Scientist: This site mixes greasy side chains with charged ones and with backbone groups that need hydrogen bonds. How does a small protein satisfy them all?
The target is an archaeal haloacid dehalogenase-like hydrolase: MVYQNYIFDFGSTVADLTNGYRIAYTTAFQHFDMPFDVSKEKEYYGMPLDVLFSKYHRGCTCMYRDFVTMLMSTYDRNVIAGTTIYADAGRCIAMLHGIGCRLGIVSDSYEQHIHQILGEFGLGKMFSSVVGAERMALRRPHPYCLDLCLREMGSERTNTLVVSSNPKDIEMGRQAGWTPPSSTEEGR
The starting design is a 67-residue minibinder: MEIELDEKEEYVLLYIDENGDLVEKKVSAEELKELVKKIKEKKGKKNVMAIAGPAKPKEGKTPVVKV

In silico complex, binder last:
Amino acid sequence: MVYQNYIFDFGSTVADLTNGYRIAYTTAFQHFDMPFDVSKEKEYYGMPLDVLFSKYHRGCTCMYRDFVTMLMSTYDRNVIAGTTIYADAGRCIAMLHGIGCRLGIVSDSYEQHIHQILGEFGLGKMFSSVVGAERMALRRPHPYCLDLCLREMGSERTNTLVVSSNPKDIEMGRQAGWTPPSSTEEGR
Amino acid sequence: MEIELDEKEEYVLLYIDENGDLVEKKVSAEELKELVKKIKEKKGKKNVMAIAGPAKPKEGKTPVVKV
């Protein structure tokens, strides 16, 4: 194979995190009298929580810590039940591992949650590195997390393929001296 | 947004076929477009894992593909 190493984004690439996030956000929105519009849910999930709370909460900003606590604790309780692995992604990951490829994850999700999800679906031992929010000293598109993941995998940039739909991963490859190729699939 | 394929480049396409097997195939840019289209049509237009990259990776360049 041309590529011997693969680094995956997690949300929307390997796992559908939507239901777990929806449960957490709708619970917190309802408690704090914030209207939840399902047509905008992706905007909510992509927004810093302080910006989100300031935008949709009509009361005192002093309640922000309580909002975050409720949202995070609700998500923690629902991470397993609220998450599925895309069937083709799980099969692809298992097959790549089975032929000796080294696998990693770089994600804005917490590593603790990623490990819980992967463990539930029998994929936990297939990844040599998982770099999540806990270790993201510099946010994407800076290549810090890519290089940390490669180091833990014992892999080189030149034989590694990044699999992601996140535009920040495309830019991350550019900052590390990588240029994304042309593709027939719809991009972002 | 899709980035245009370089017609001078060969590509490697990785995908799961109808039998559930992982397939690696060297293809031209034109062949890649047709194969991806066929894969999406046969899988009922759901997002499916199809990974493509240059057959000869250039130093410092790594493709990122949405599936």

Colleague: We can compare each variant with the best design so far, the parent sequence. All structures and binding outcomes here are computed, not measured.

Scientist: Take M to P at position 1 and L to A at position 14. Binder M1 has no steady contact, while L14 rests on target M1 and Y6. Is this predicted to improve on the parent sequence?

Colleague: No, it is a step backward, with no reliable placement on the target. Alanine may leave a hydrophobic gap, though the proline could also contribute.

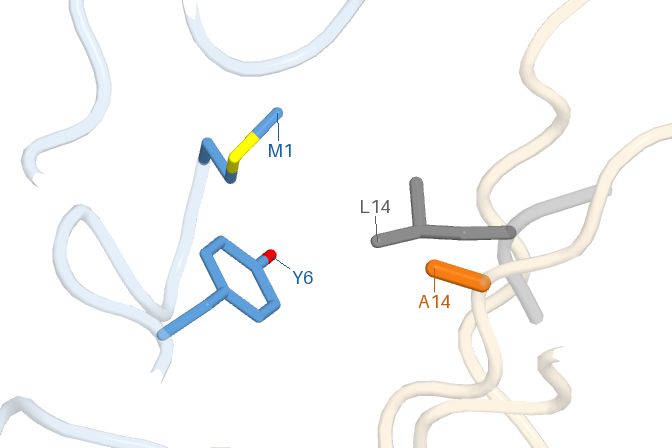
L to A at position 14 near target M1 and Y6, with the old side chain gray, the new one orange and target residues blue. In every panel, a dashed line is a polar contact in that particular model; the discussion ignores those that don't recur across predictions.

Scientist: Consider T to V at position 62 and K to I at position 66. Loop residue T62 hydrogen-bonds to target R157's backbone and touches V162; strand residue K66 touches target S165. Is complex formation favoured?

Colleague: Strongly favoured in the prediction, so both edits are kept. V62 meets target L146, R157 and T160 and bonds backbone to backbone with G173. I66 covers target S164, S165, P167 and I170, and binder V67 gains a backbone bond to S164. Nonpolar side chains probably seat this segment better, though neither edit is isolated.

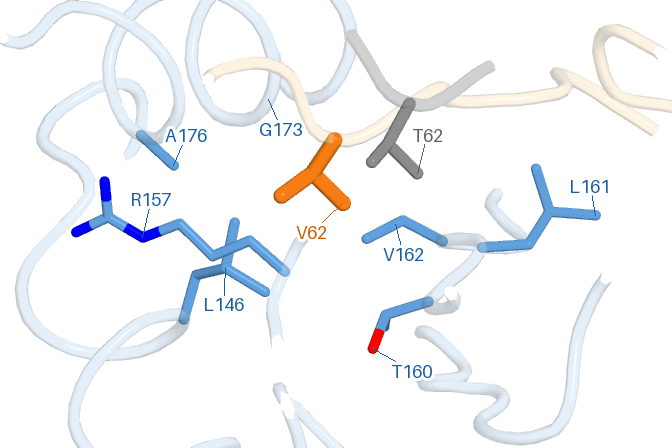
T to V at position 62 among target L146, R157, T160, V162 and G173.

Scientist: What about P to I at position 57 and V to Y at position 67? P57 touches target V2, Y3 and T158; V67 touches target V163 and bonds to S164's backbone. Is affinity lost?

Colleague: Yes, predicted affinity falls. I57 trades target Y3 for N159, and Y67 holds no steady contact. Losing either the rigid proline or the terminal backbone bond could explain it.

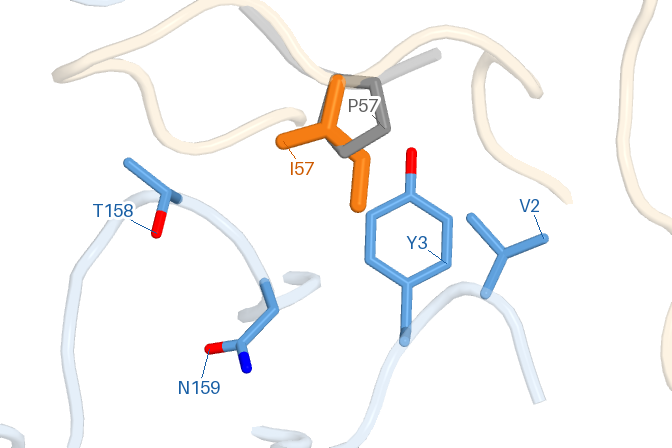
P to I at position 57 beside target V2, Y3, T158 and N159.

Scientist: N to D at position 19 changes a loop residue with no steady target contact. Can it out-bind the parent sequence?

Colleague: No, the model gives a tie. D19 also stays clear of the target, so its charge probably matters little. The parent sequence stands.

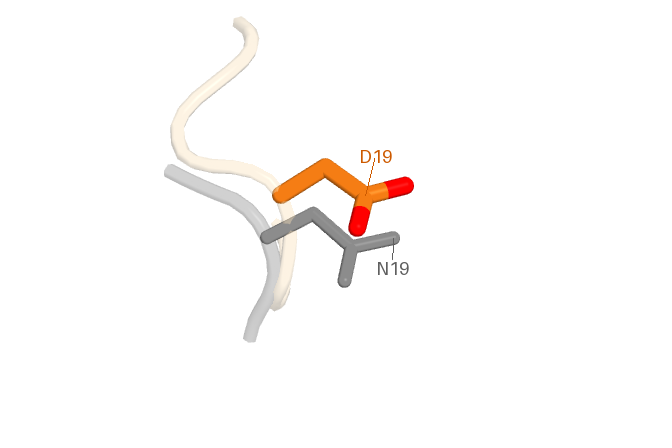
N to D at position 19, with no target residue close enough to draw.

Scientist: Would E to I at position 24, a strand residue lying against target M1, strengthen the grip?

Colleague: Yes, it strengthens predicted binding and is carried forward. I24 only grazes target M1 and I99, while binder K43 gains a salt bridge to target D88. Removing a charge beside greasy residues may help, but the contacts offer no clear explanation.

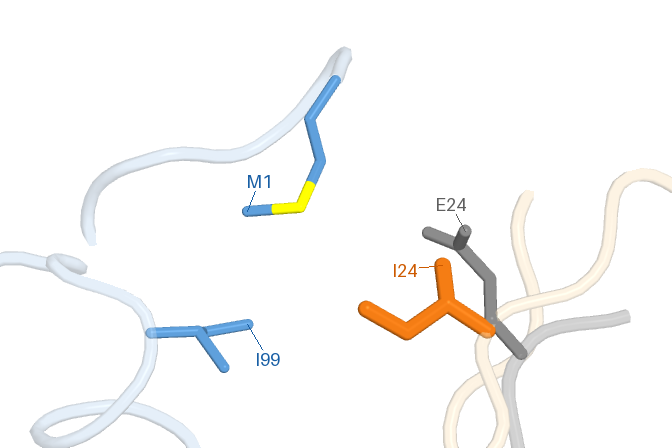
E to I at position 24 near target M1 and I99.

Scientist: With I to W at position 66, we replace the residue covering target S164, S165, P167 and I170. Is that a stronger binder?

Colleague: No, it is predicted to be weaker. W66 merely brushes target S164, and binder V12 loses target V2 and Y3. The large indole ring probably cannot settle where isoleucine fits.

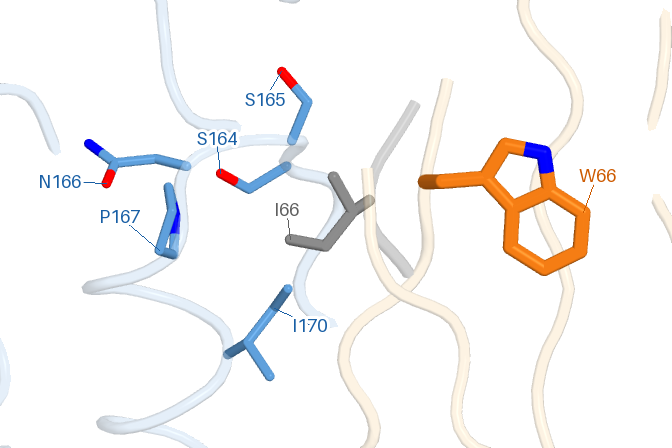
I to W at position 66 beside target S164, S165, P167 and I170.

Scientist: Take I to M at position 16 and K to Y at position 61. Strand residue I16 touches target D88, R91 and C92; K61 lies against target R174 and bonds to its backbone. Is that an improvement?

Colleague: No, the prediction is a step backward. M16 touches target R91 and M95 instead, and Y61 stays against R174 without the hydrogen bond. Either change might be responsible.

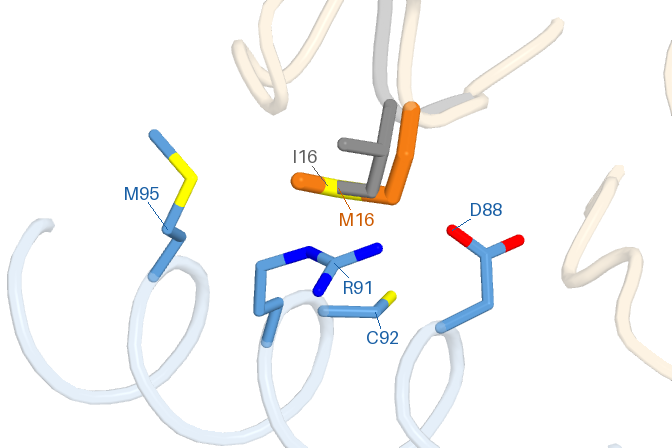
I to M at position 16 near target D88, R91, C92 and M95.

Scientist: Consider E to D at position 4, V to I at position 48 and V to T at position 67. E4 forms a salt bridge with target R174, V48 grazes target D88, and V67 contacts target V163 and S164. Do these favour the complex?

Colleague: They disfavour it in the model. D4 keeps the bridge and I48 still grazes D88. T67 retains the backbone bond to S164 but loses V163, perhaps because a hydroxyl replaces a methyl. That is only one suspect among three edits.

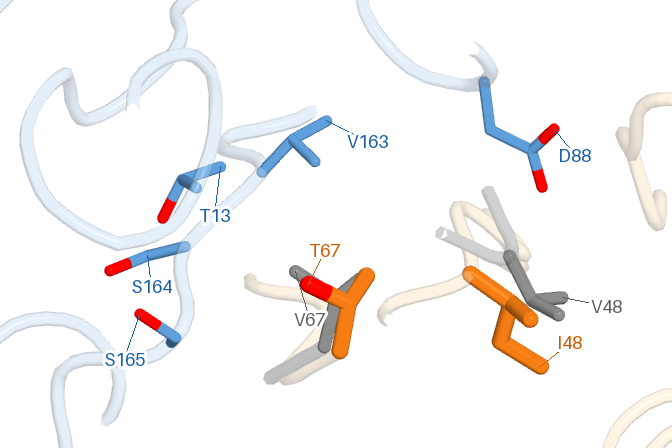
V to T at position 67 and V to I at position 48, with target T13, D88, V163 and S164.

Scientist: Does V to N at position 48 with I to L at position 66 lose affinity? V48 is barely against target D88, and I66 spans target S164, S165, P167 and I170.

Colleague: No, it gains predicted affinity and becomes the parent sequence. N48 hydrogen-bonds to D88 through its backbone, and L66 keeps all those partners except S165. Asparagine may favour a loop shape that permits the bond, but the edits share the credit.

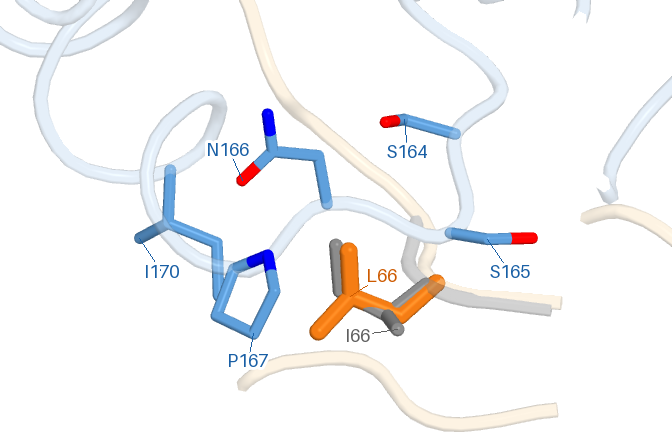
I to L at position 66 beside target S164, P167 and I170.

Scientist: Take P to I at position 57 with P to G at position 63. Both prolines touch target Y3; P57 also meets V2, and P63 pairs with target V162's backbone. Can this out-bind the parent sequence?

Colleague: No, it is predicted to fall far short, and its position on the target is uncertain. The prolines probably stiffen the loop, whose freedom would otherwise make binding costly.

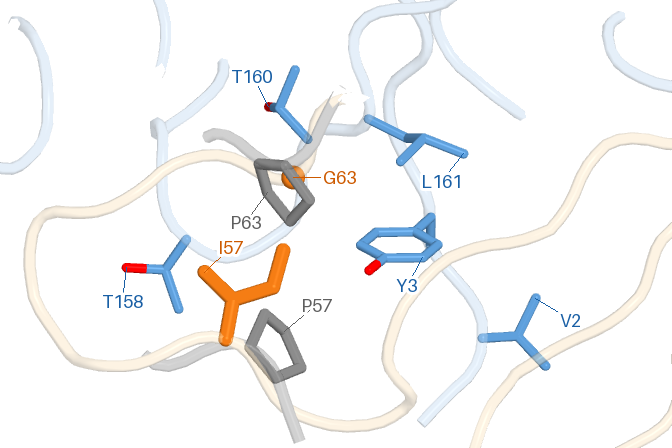
P to G at position 63 and P to I at position 57, near target V2, Y3 and L161.

Scientist: Would D to I at position 21 with V to M at position 64 tighten the grip? Both are in strands, D21 skimming target M95 and V64 resting on target V162, D169 and I170.

Colleague: No, the modelled grip weakens greatly. Both keep their partners, but binder E4 loses its bridge to target R174, and binder G60 its bond to target R157. Longer methionine may nudge the strand, though the local contacts don't establish that.

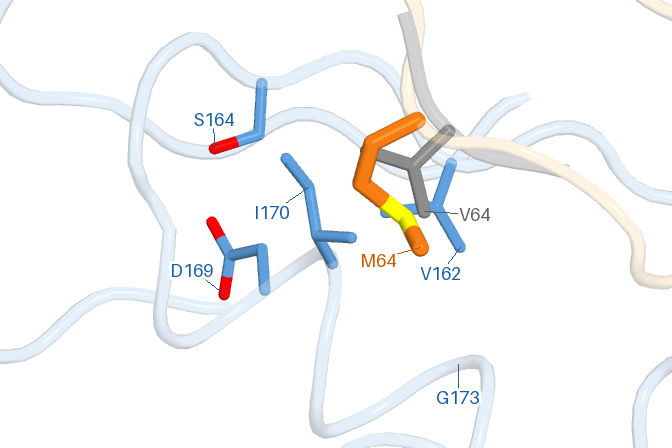
V to M at position 64 among target V162, D169 and I170.

Scientist: Consider N to R at position 48 and V to D at position 62. N48 bonds to target D88; V62 nestles among target L146, R157, T160 and V162 and bonds to G173. Is this a stronger binder?

Colleague: No, far weaker by prediction, and the binder shifts. R48 adds a salt bridge to D88 and bonds to the backbone of target S12 and T13, but D62 has no steady contact. The cost of burying a carboxylate probably outweighs those gains.

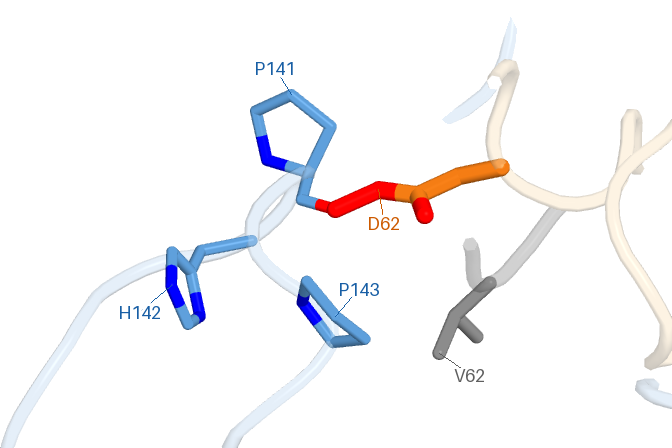
V to D at position 62, with the old binder laid onto the new pose, near target P141, H142 and P143.

Scientist: Is I to W at position 16, which currently touches target R91, an improvement?

Colleague: No, a predicted step backward. W16 reaches target C92 and M95 but leaves R91. Its bulk may fit poorly against that helix.

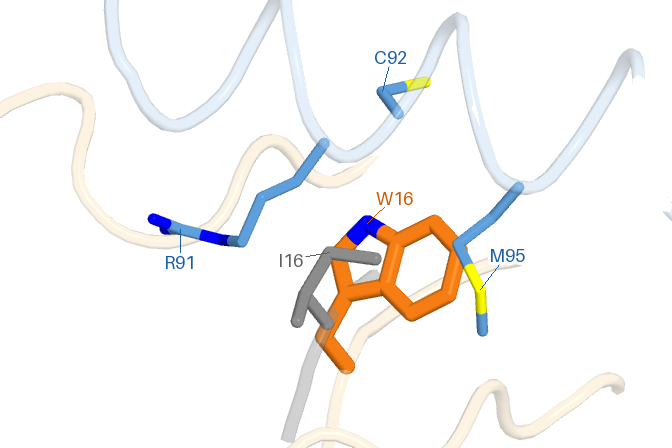
I to W at position 16 beside target R91, C92 and M95.

Scientist: And does I to V at position 16, at that same R91 contact, favour the complex?

Colleague: Predicted formation is essentially unaffected, so isoleucine stays. V16 touches target R91, C92 and M95. A compact, branched side chain seems sufficient, and extra contacts need not mean a gain.

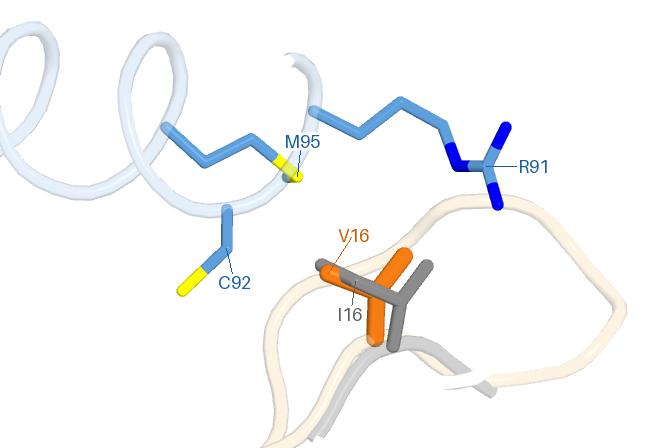
I to V at position 16 beside target R91, C92 and M95.

Scientist: Does G to E at position 53 with V to R at position 67 lose affinity? Strand residue G53 grazes target Y3 and L161; V67 touches target V163 and forms backbone bonds with S164 and S165.

Colleague: Yes, the predicted loss is large, and no dependable arrangement emerges. Both edits put long, charged side chains near hydrophobic surface, where either might be hard to accommodate.

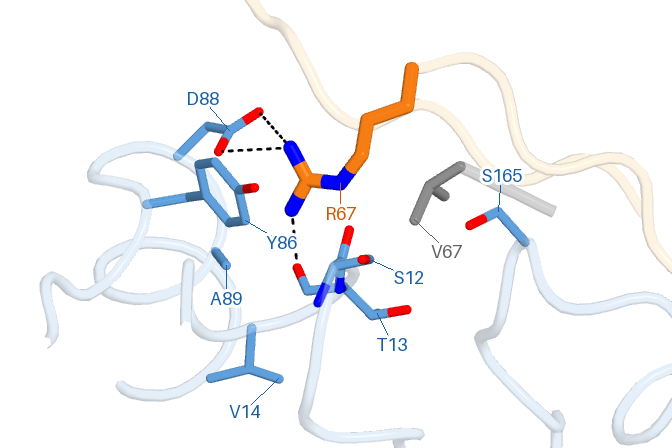
V to R at position 67 near target S12, T13, Y86, D88 and S165.

Scientist: Take V to Y at position 64, L to F at position 66 and V to S at position 67. The old residues touch target V162, D169 and I170; S164, P167 and I170; and V163 through S165, respectively. Can this out-bind the parent sequence?

Colleague: No, it falls far short in the model, without a trustworthy binding position. The aromatic rings may crowd the strand, and serine offers less nonpolar surface.

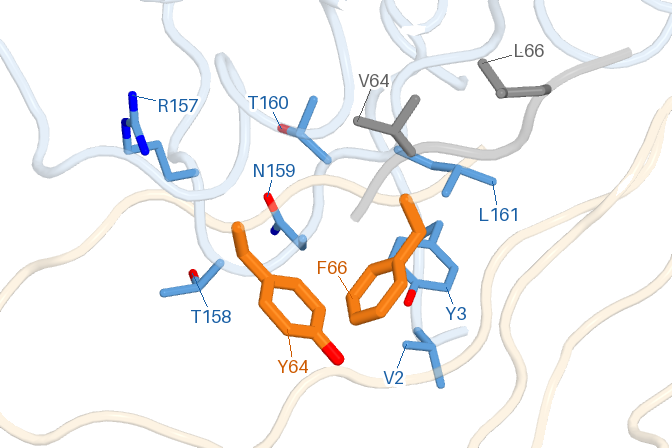
V to Y at position 64 and L to F at position 66, with the variant laid onto the parent's pose, near target V2, Y3 and R157 through L161.

Scientist: Would L to I at position 22, a strand residue against target M95, strengthen the grip?

Colleague: No, predicted binding stays roughly where it is, and leucine remains. I22 touches target M95 and I99, so this greasy patch apparently accepts either isomer.

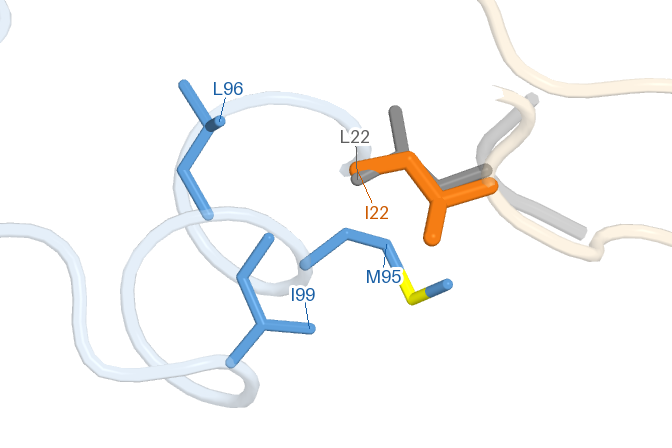
L to I at position 22 near target M95, L96 and I99.

Scientist: Consider N to K at position 48, A to L at position 50 and L to I at position 66. N48 bonds to target D88, A50 has no steady contact, and L66 touches target S164, P167 and I170. Is this a stronger binder?

Colleague: Yes, it is predicted to be stronger, and all three are kept. K48 retains the D88 bond, touches target Y86 and bonds to target S12's backbone. L50 makes no steady contact, and I66 swaps P167 for S165. Lysine's reach may help, but its contribution is not isolated.

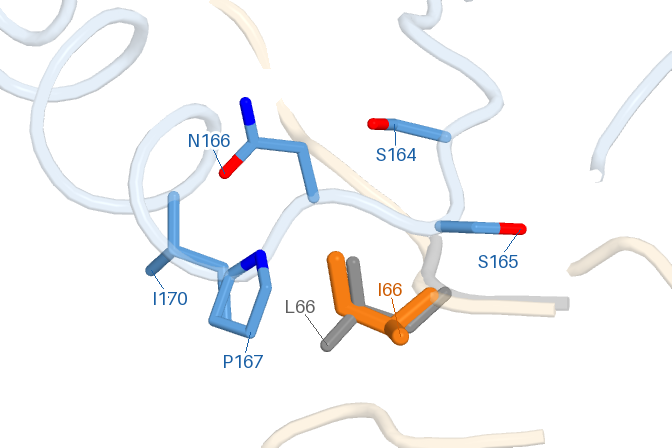
L to I at position 66 beside target S164, S165, P167 and I170.

Scientist: Which design comes out best overall?

Colleague: That one, predicted to bind far better than the start, with a confidently modelled interface. It carries I24, K48, L50, V62 and I66.
Its sequence is: MEIELDEKEEYVLLYIDENGDLVIKKVSAEELKELVKKIKEKKGKKNKMLIAGPAKPKEGKVPVVIV

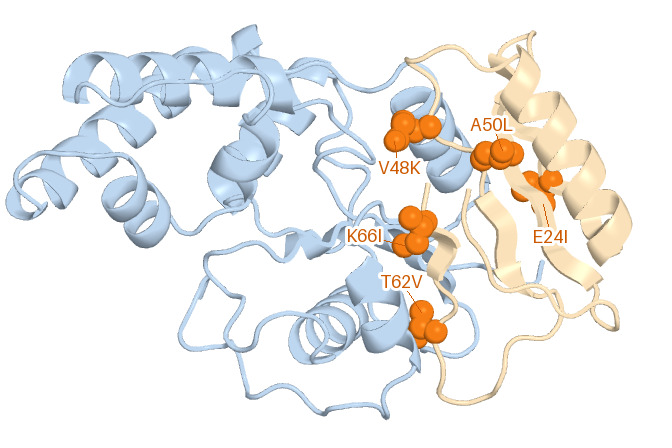
The final complex, with the target pale blue, the binder pale orange and side chains that differ from the start as orange spheres.

Scientist: So what does this target want from a binder?

Colleague: The predictions favor a binder segment at positions 62 to 67 that pairs with the backbone of target V162 and S164 and presents compact, nonpolar side chains: valine at 62, 64 and 67, and isoleucine or leucine at 66. They also favor keeping binder P57 and P63 against target Y3, and glycine at 53.

Elsewhere, binder L14 covers target Y6, isoleucine or valine at 16 and leucine or isoleucine at 22 meet the helix bearing target R91 and M95, and isoleucine beats glutamate at 24. The best design keeps polar contacts too, with binder K48 reaching target S12 and binder E4 and K61 engaging target R174.

The predictions argue against tryptophan at 16 or 66. Less certainly, since those edits come in combinations, they argue against charge at 53, 62 or 67, larger residues at 64, and loss of the loop prolines.